The target is a DUF429 domain-containing protein, possibly just one domain of it. The site combines a loop rich in small and polar residues, a nearby acidic patch, and a helical surface of mixed hydrophobic and charged character. All structures and binding effects here are computational predictions, with no experimental measurement behind them.

Target sequence: MPLTFIGIDPETGQNGSPTAWVDSETRDIVVQSYTADEETRAECVRTTALGHAKGIPAHETVIRIPLRMVPMLREACDAAERAQL

Starting antibody Fv: VH: QVQLQQSGPGLVKPSQTLSLTCGISGDSISTIGNSWNWLRQSPSRGLEWLGRTYYKSKWNNDYAVSMKSRITINPDTSRNQFSLQLNSVTPEDTAVYYCARKNVDPTGKSTEPEAVWGRGTLVTVSS VL: QSVLTQPPSASGTPGQRVTISCSGSSSNIGRTTVNWYQQVPGKPPKLLIYYSEFRASGVSDRFSGSKSGTSASLAISGLQSEDEADYYCEAYDNSLNAKVFGGGTKLTVL

Here is the predicted structure of the unmutated complex.
Amino acid sequence: MPLTFIGIDPETGQNGSPTAWVDSETRDIVVQSYTADEETRAECVRTTALGHAKGIPAHETVIRIPLRMVPMLREACDAAERAQL
Amino acid sequence: QVQLQQSGPGLVKPSQTLSLTCGISGDSISTIGNSWNWLRQSPSRGLEWLGRTYYKSKWNNDYAVSMKSRITINPDTSRNQFSLQLNSVTPEDTAVYYCARKNVDPTGKSTEPEAVWGRGTLVTVSS
Amino acid sequence: QSVLTQPPSASGTPGQRVTISCSGSSSNIGRTTVNWYQQVPGKPPKLLIYYSEFRASGVSDRFSGSKSGTSASLAISGLQSEDEADYYCEAYDNSLNAKVFGGGTKLTVL
């Protein structure tokens, strides 16, 4: 599964290395980023559509992508749309 | 309010060691999310980041590749200050040297990048 | 030689729009964001634009930043005499594991 490197957190080395890639086989965006804290997870649960307030499924998670990653995430979306499967 | 106070000699002879100190008031050098940086600025080379020290589980250092062989940045927690040592200086090391504090939230929540700069210290390397 | 390339000077008359370019590579601007600093003689640099496009607190909305590919641009609209200063771009470079700067652009308001 080859990943095409798109961009990395400009604050790399101090607080971790949030990173964005595009999976060249599926065109999925692969993101490494911060694990959401309990407050953020709770708010996600509270603001979910009606009938779905039972929490986050065990096979899913909530991540936080800092504002400083937004330009790279935008580039990842553009690259994913351009890629050929 | 975080303030940085730089000190050190303004004249250093070639082949000697440049040594500067940056004192910190209004914050602790050990606070998680802070990094303590040295930079320099000269007309010929412009602005250059030299390196940093920060506490995360232990004291960590990152140095610019071009500087790694000559540079040391040390924290002094008892005096709430950090230092720069640059060995084997030449006239090309003549510059205004800055210390700077940068803060990054360790939980990943975004804040405006905050950098507090010292006033700068002109260091001249000359015989 | 600075790692990022800026024009050494730029000029405009009051009220005009001026842009300052910053050229990098796939190891820096192409992979991360760009910050812009304003420096008045005798003072340390002051942050204007962070993460390529966001204005720092207290910075006029006449300043804007953008990034495309391996290049970035700072735009100043409604040019004023107090905009006369040196302007630097900055980015993280992954191959050097360091913050890198442009050589600076001296802006003159005619």

Numbering runs sequentially along each chain. Antibody residues are marked VH or VL, and unmarked residues are the target's. Each mutant is compared with the parent sequence, the best design up to that point.

What do VH P106T and VL Y51V do, when VH Pro106 grazes Asn15 and Tyr34, and VL Tyr51 lies against Leu67 and Arg68? The pair is predicted to be advantageous and enters the parent sequence. The threonine brushes Thr12 and Tyr34, while the valine keeps only Leu67. The pose shifts, and VH Arg52 and VH Lys56 gain hydrogen bonds to the backbone of Pro10 and Thr12, respectively. This repositioning may explain the gain, but neither replacement can be credited alone.

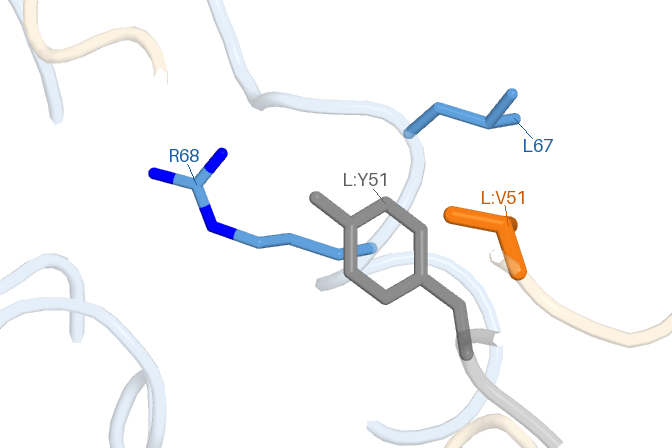
VL Y51V beside Leu67 and Arg68, with the old side chain gray, the new one orange and target residues blue. Throughout, dashed lines are the polar contacts of just the one model drawn; the description keeps to bonds found in a majority of the models.

In CDR-H3, the backbone of VH Gly108 hydrogen-bonds to Arg64, while VL Thr32 lightly touches Pro71 and Met72. How does a mutant with VH G108S and VL T32I fare? It ranks far lower, and no reliable pose emerges. With no contacts to inspect, the cause is uncertain. Glycine may permit a loop shape that other residues resist, though the isoleucine could also contribute.

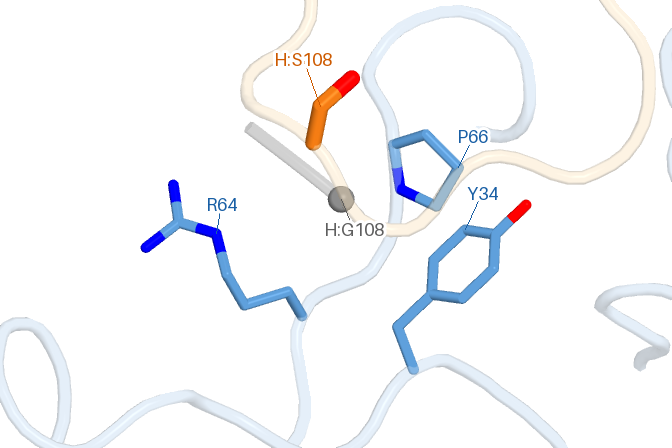
VH G108S laid onto the parent's pose, near Tyr34, Arg64 and Pro66.

VL Thr33 rests against Arg68 and Pro71, and VL Asn94 has no consistent target contact. What follows from VL T33V with VL N94F? Predicted affinity rises, and both are carried forward. The valine retains the threonine's contacts, and the phenylalanine reaches Pro10 and Met72. An aromatic ring suits these nonpolar side chains, so the added packing is a plausible cause, although the valine may help too.

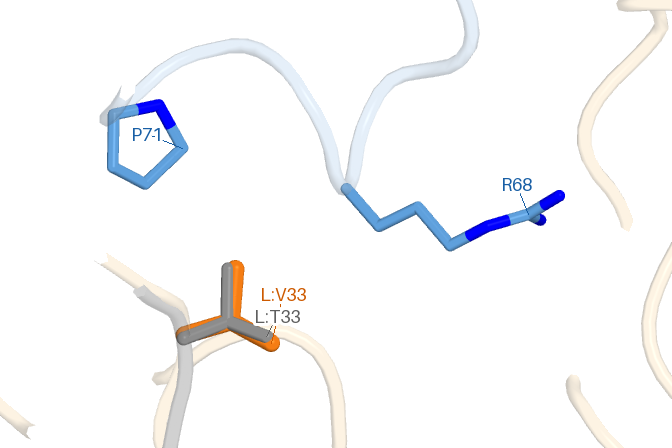
VL T33V next to Arg68 and Pro71.

What about VH K58Q and VL F54Y, where the lysine skims Asn15 and the phenylalanine leans on Leu67? They are predicted to be tolerated, with no clear gain, so the parent sequence stays. Both contacts persist, although VL Arg31 loses its salt bridge to Glu75. The tyrosine presumably offers Leu67 much the same ring surface.

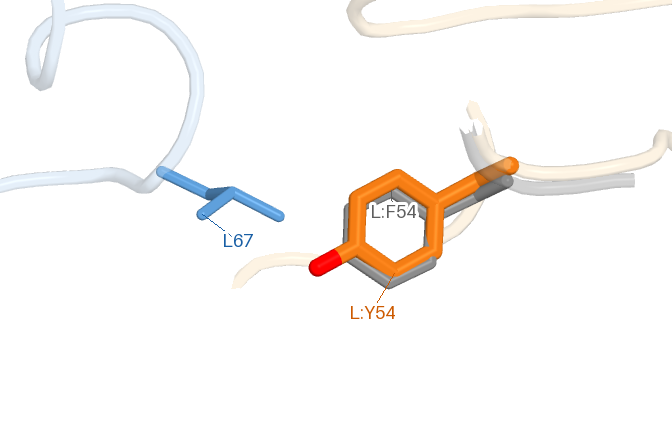
VL F54Y beside Leu67.

VH Ser57 just reaches Asn15, and VH Lys102 lies against Glu11 in a salt bridge. Where do VH S57Q and VH K102Y leave the design? It ranks worse. Neither new residue holds a steady contact, and hydrogen bonds from CDR-H2 and its neighborhood to Gln14 and Asn15 disappear. Tyrosine cannot supply the positive charge that complements Glu11, a likely cost, but the glutamine may also disturb its loop.

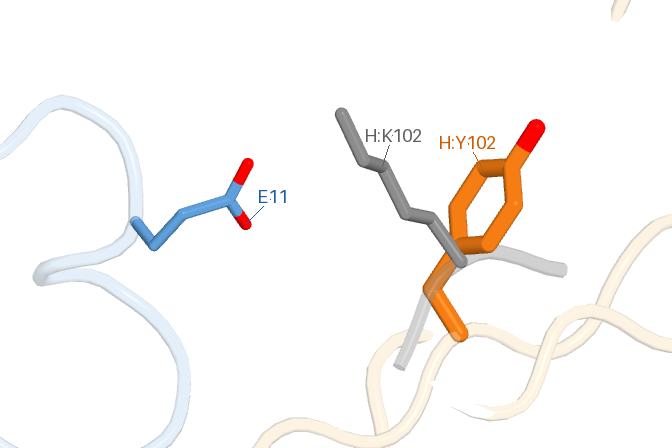
VH K102Y and the target's Glu11.

VL Thr32 sits at the edge of Pro10, Pro71 and Met72, and VL Val51 contacts Leu67. What is the effect of VL T32V together with the reversion VL V51Y? This mutant ranks higher and becomes the parent sequence. VL Val32 keeps the same light contacts, VL Tyr51 again spans Leu67 and Arg68, and VH Arg52 adds a hydrogen bond to the Glu11 backbone. The broader ring and a nonpolar valine among nonpolar neighbors could both help. The reversion also suggests that losing this tyrosine was not what benefited the first mutant.

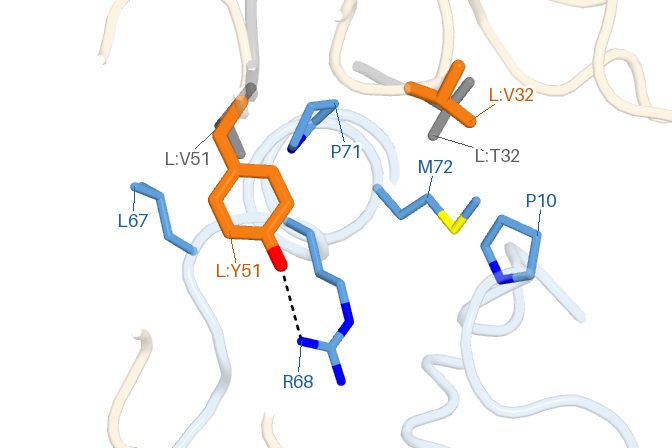
VL V51Y and VL T32V among Pro10, Leu67, Arg68, Pro71 and Met72.

VH Thr107 brushes Tyr34, Thr35 and Arg64. VH Lys109 forms salt bridges with Asp37 and Glu39 while lying along Arg64. How do VH T107S and VH K109R compare? Predicted affinity falls. The serine keeps the faint contacts, and the arginine keeps the salt bridges and adds a hydrogen bond to Thr40, but brings its charge close to Arg64. Elsewhere, VL Glu90 approaches Glu11 and VH Arg52 loses its bond to that residue's backbone. Like-charge repulsion may contribute, but the replacements cannot be separated here.

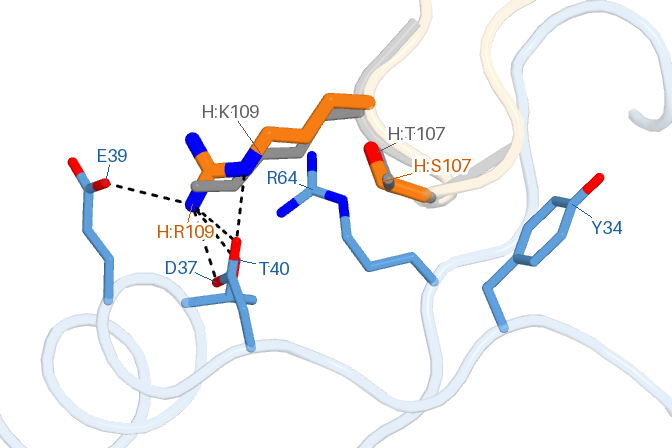
VH K109R and VH T107S near Tyr34, Asp37, Glu39, Thr40 and Arg64.

Suppose VH K109R, at the lysine bridging Asp37 and Glu39, is paired instead with VH K58Q, at the lysine skimming Asn15. What then? The ranking is essentially unchanged, and the parent sequence is kept. The glutamine still skims Asn15, and the arginine keeps the salt bridges, again close to the charge of Arg64. Arginine therefore seems acceptable in some settings, so its proximity to Arg64 is unlikely to explain the previous result alone.

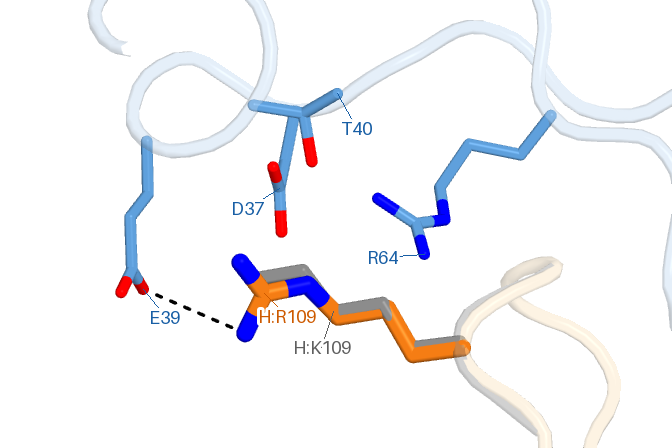
VH K109R with Asp37, Glu39, Thr40 and Arg64.

What happens with VH K102R and VH G108R, which replace the lysine paired with Glu11 and the glycine whose backbone binds Arg64? The combination is predicted to be severely damaging. VH Arg102 preserves the salt bridge, but VH Arg108 loses the backbone hydrogen bond and only grazes Arg64. VH Lys109 also lets go of Asp37, and VH Asp105 of Arg68. Both mutants lacking this glycine fare very poorly, suggesting that CDR-H3 needs it for its shape, though neither tests it alone.

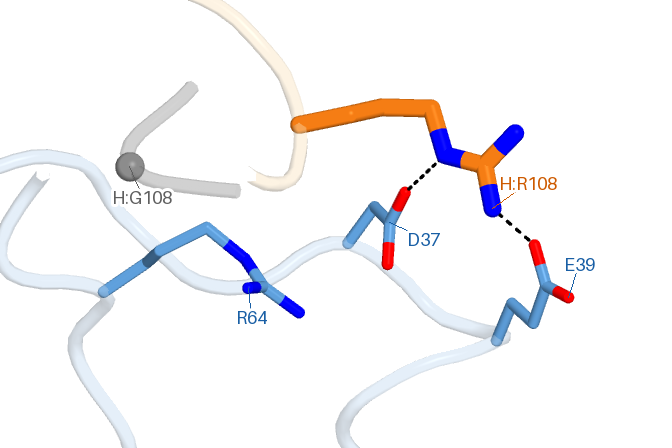
VH G108R near Asp37, Glu39 and Arg64, with the parent laid onto the mutant's pose.

VH Lys56 hydrogen-bonds to Ser17 and the backbone of Thr12, Gln14 and Gly16, and also engages Asn15. VL Arg31 binds the Ile6 backbone and pairs with Glu75. How does the design respond to VH K56N and VL R31N? It ranks far worse. VH Asn56 has no lasting contact, VL Asn31 merely rests against Glu75, and VH Arg52 and VH Tyr54 lose their hydrogen bonds to the target loop. Asparagine is probably too short, and lacks the charge, to do either job.

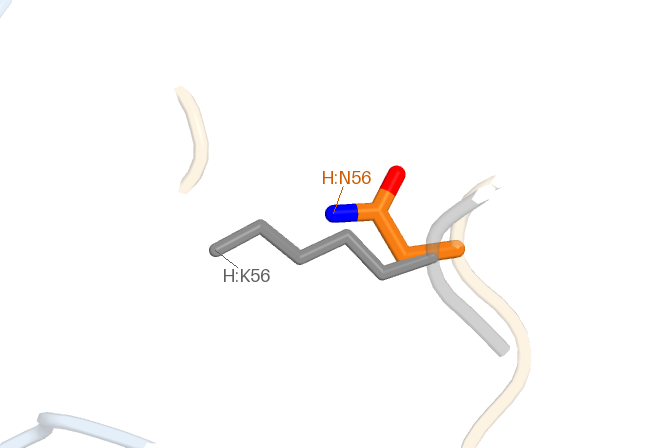
VH K56N with the parent laid onto the mutant's pose, where no target residue is close enough to draw.

VH Lys58 only skims Asn15, and VH Thr107 lightly meets Tyr34, Thr35 and Arg64. What comes of VH K58T and VH T107V? Predicted affinity holds about level, and neither is adopted. The threonine still skims Asn15 and the valine brushes Tyr34 and Arg64, while VH Asn61 and VH Asp62 lose hydrogen bonds to Gln14. Both replaced positions appear peripheral, which may explain their tolerance.

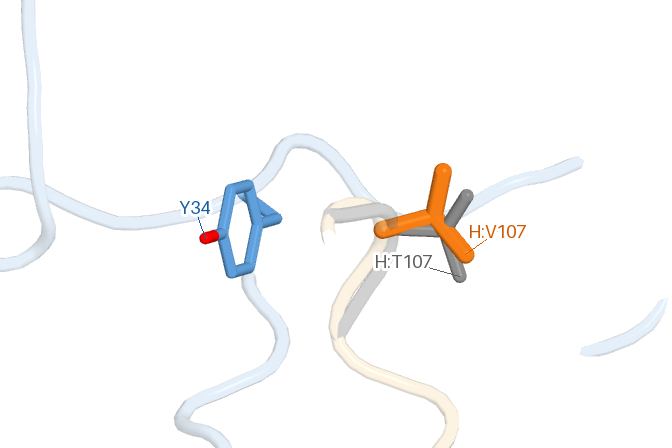
VH T107V beside Tyr34.

The backbone of VH Asp105 hydrogen-bonds to Arg68, and VL Val32 borders Pro10, Pro71 and Met72. What is the result of lengthening both, with VH D105E and VL V32I? The mutant ranks lower. The glutamate keeps the backbone bond and adds a salt bridge to Arg68, and the isoleucine presses against Pro10. However, VH Lys56 loses its bond to Gln14, VH Val104 leaves Arg68, and VH Thr106 leaves Tyr34. The extra bulk may displace neighbors, outweighing the local gains.

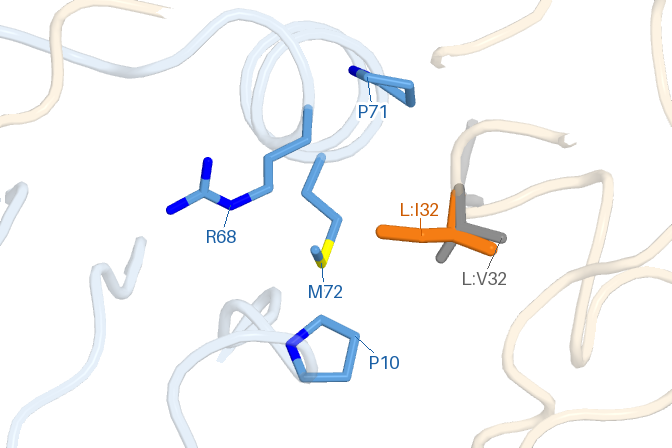
VL V32I among Pro10, Arg68, Pro71 and Met72.

VH Tyr54 covers Gly13 and hydrogen-bonds to the Gln14 backbone, while VH Ser110 bonds to the Leu67 backbone. What do VH Y54H and VH S110N bring? They are predicted to be damaging. The asparagine keeps its hydrogen bond and adds packing with Pro66 and Leu67, but the histidine only grazes Thr12 and Gly13. Bonds from VH Arg52, VH Asn61 and VH Asp62 to the target loop also vanish. A looser fit around that loop is a possible cause, though either replacement could be responsible.

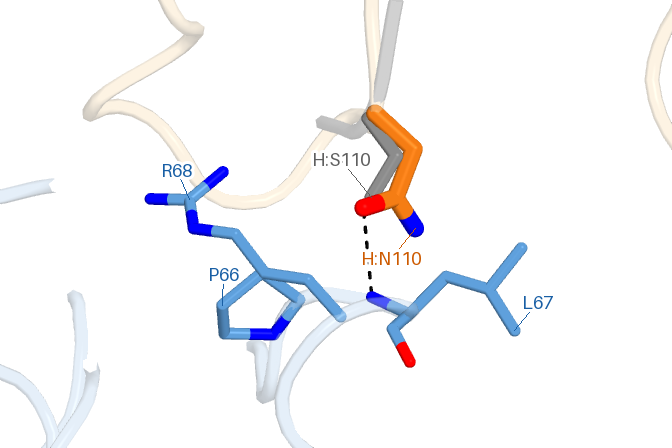
VH S110N beside Pro66, Leu67 and Arg68.

How does VH D105Y combine with VH K109R, given that the aspartate's backbone binds Arg68 and the lysine bridges Asp37 and Glu39? Predicted affinity falls sharply. The tyrosine loses the backbone bond and makes only glancing contact with Tyr34 and Arg68. The arginine keeps Glu39 but loses Asp37 and sits near the charge of Arg64, and VH Val104 leaves Arg68. Since VH K109R appears in a neutral mutant, the bulky tyrosine is the likelier culprit, perhaps by distorting CDR-H3.

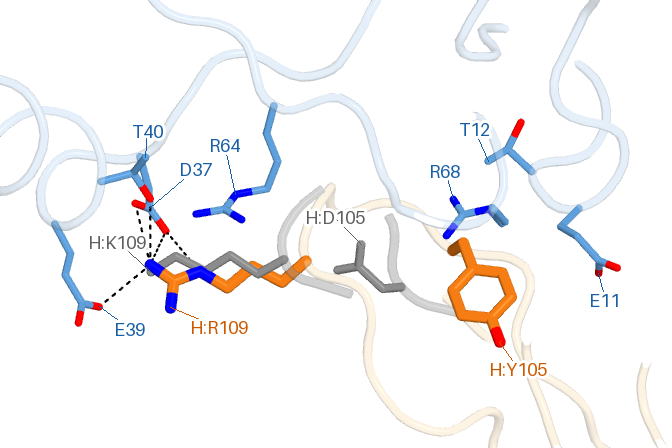
VH K109R and VH D105Y with Glu11, Thr12, Asp37, Glu39, Arg64 and Arg68.

What changes with VH Y54L and VH S57N, where the tyrosine meets Gly13 and Gln14 and the serine just reaches Asn15? The pair is predicted to be tolerated, leaving the parent sequence in place. The leucine gives up the Gln14 hydrogen bond but fits against Thr12 and Gly13, and the asparagine stays at the edge of Asn15. Some neighboring hydrogen bonds go as well, while VH Lys56 and VH Lys102 gain packing. Unlike histidine, leucine maintains close contact, so packing may matter more here than the hydrogen bond.

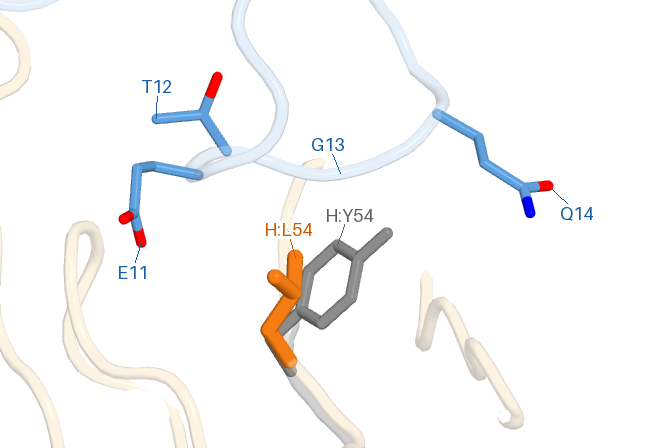
VH Y54L beside Glu11, Thr12, Gly13 and Gln14.

VH Lys56 binds along the loop from Thr12 to Ser17, and VL Tyr92 rests on Pro10. What do VH K56S and VL Y92F do? This mutant ranks much lower. The phenylalanine retains Pro10, but the serine keeps only a backbone hydrogen bond to Asn15. CDR-H3 contacts also rearrange, with VH Val104 leaving Glu11 and Arg68. As with asparagine, the likely problem is the loss of a long side chain whose amino group can reach the loop's backbone oxygens.

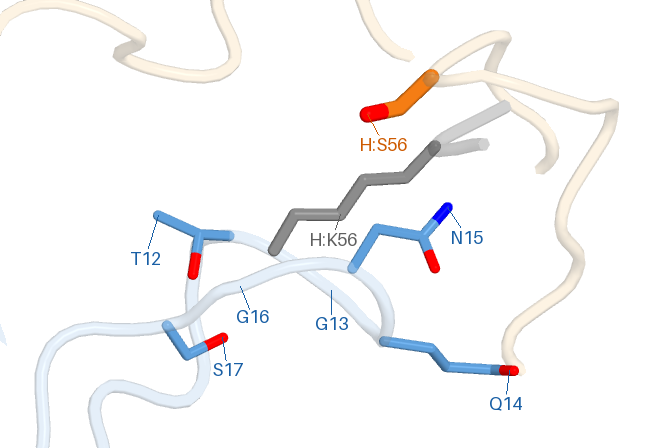
VH K56S beside the target loop from Thr12 to Ser17.

The best design overall carries VH P106T and VL T32V, T33V and N94F, with VL Tyr51 restored. It ranks far higher than the start, and its predicted interface is moderately confident.

Final design: VH: QVQLQQSGPGLVKPSQTLSLTCGISGDSISTIGNSWNWLRQSPSRGLEWLGRTYYKSKWNNDYAVSMKSRITINPDTSRNQFSLQLNSVTPEDTAVYYCARKNVDTTGKSTEPEAVWGRGTLVTVSS VL: QSVLTQPPSASGTPGQRVTISCSGSSSNIGRVVVNWYQQVPGKPPKLLIYYSEFRASGVSDRFSGSKSGTSASLAISGLQSEDEADYYCEAYDFSLNAKVFGGGTKLTVL

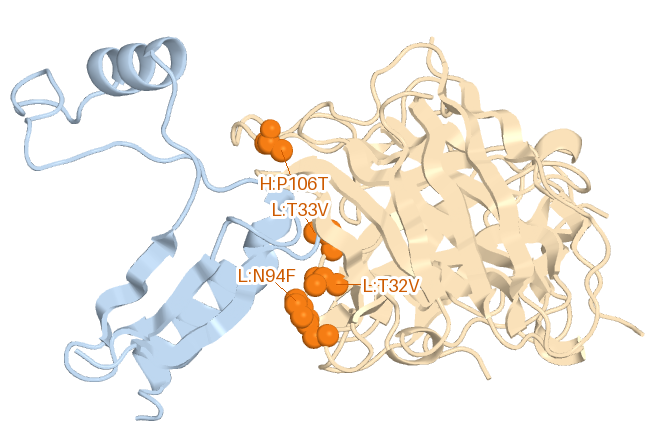
The final complex, with the target pale blue, the binder pale orange and side chains that differ from the start as orange spheres.

The predictions favor a binder that grips the Pro10 to Ser17 loop through hydrogen bonds, centered on VH Lys56 and supported by VH Arg52, with a side chain that packs closely, tyrosine or leucine, at VH 54. They favor positive charges facing the acidic residues: VH Lys102 at Glu11, VH Lys109 at Asp37 and Glu39, and VL Arg31 at Glu75. Around Pro10, Leu67, Arg68, Pro71 and Met72, they favor compact valines at VL 32 and 33 and aromatic rings at VL 51, 54, 92 and 94. VH 58 appears permissive.

Because the replacements come in pairs, the cautions are inferences. The predictions argue against shortening VH Lys56, replacing VH Gly108, removing the charge at VH 102, or enlarging VH Asp105 or VL Val32. An added salt bridge or hydrogen bond is no assurance of higher predicted affinity when the surrounding contacts loosen.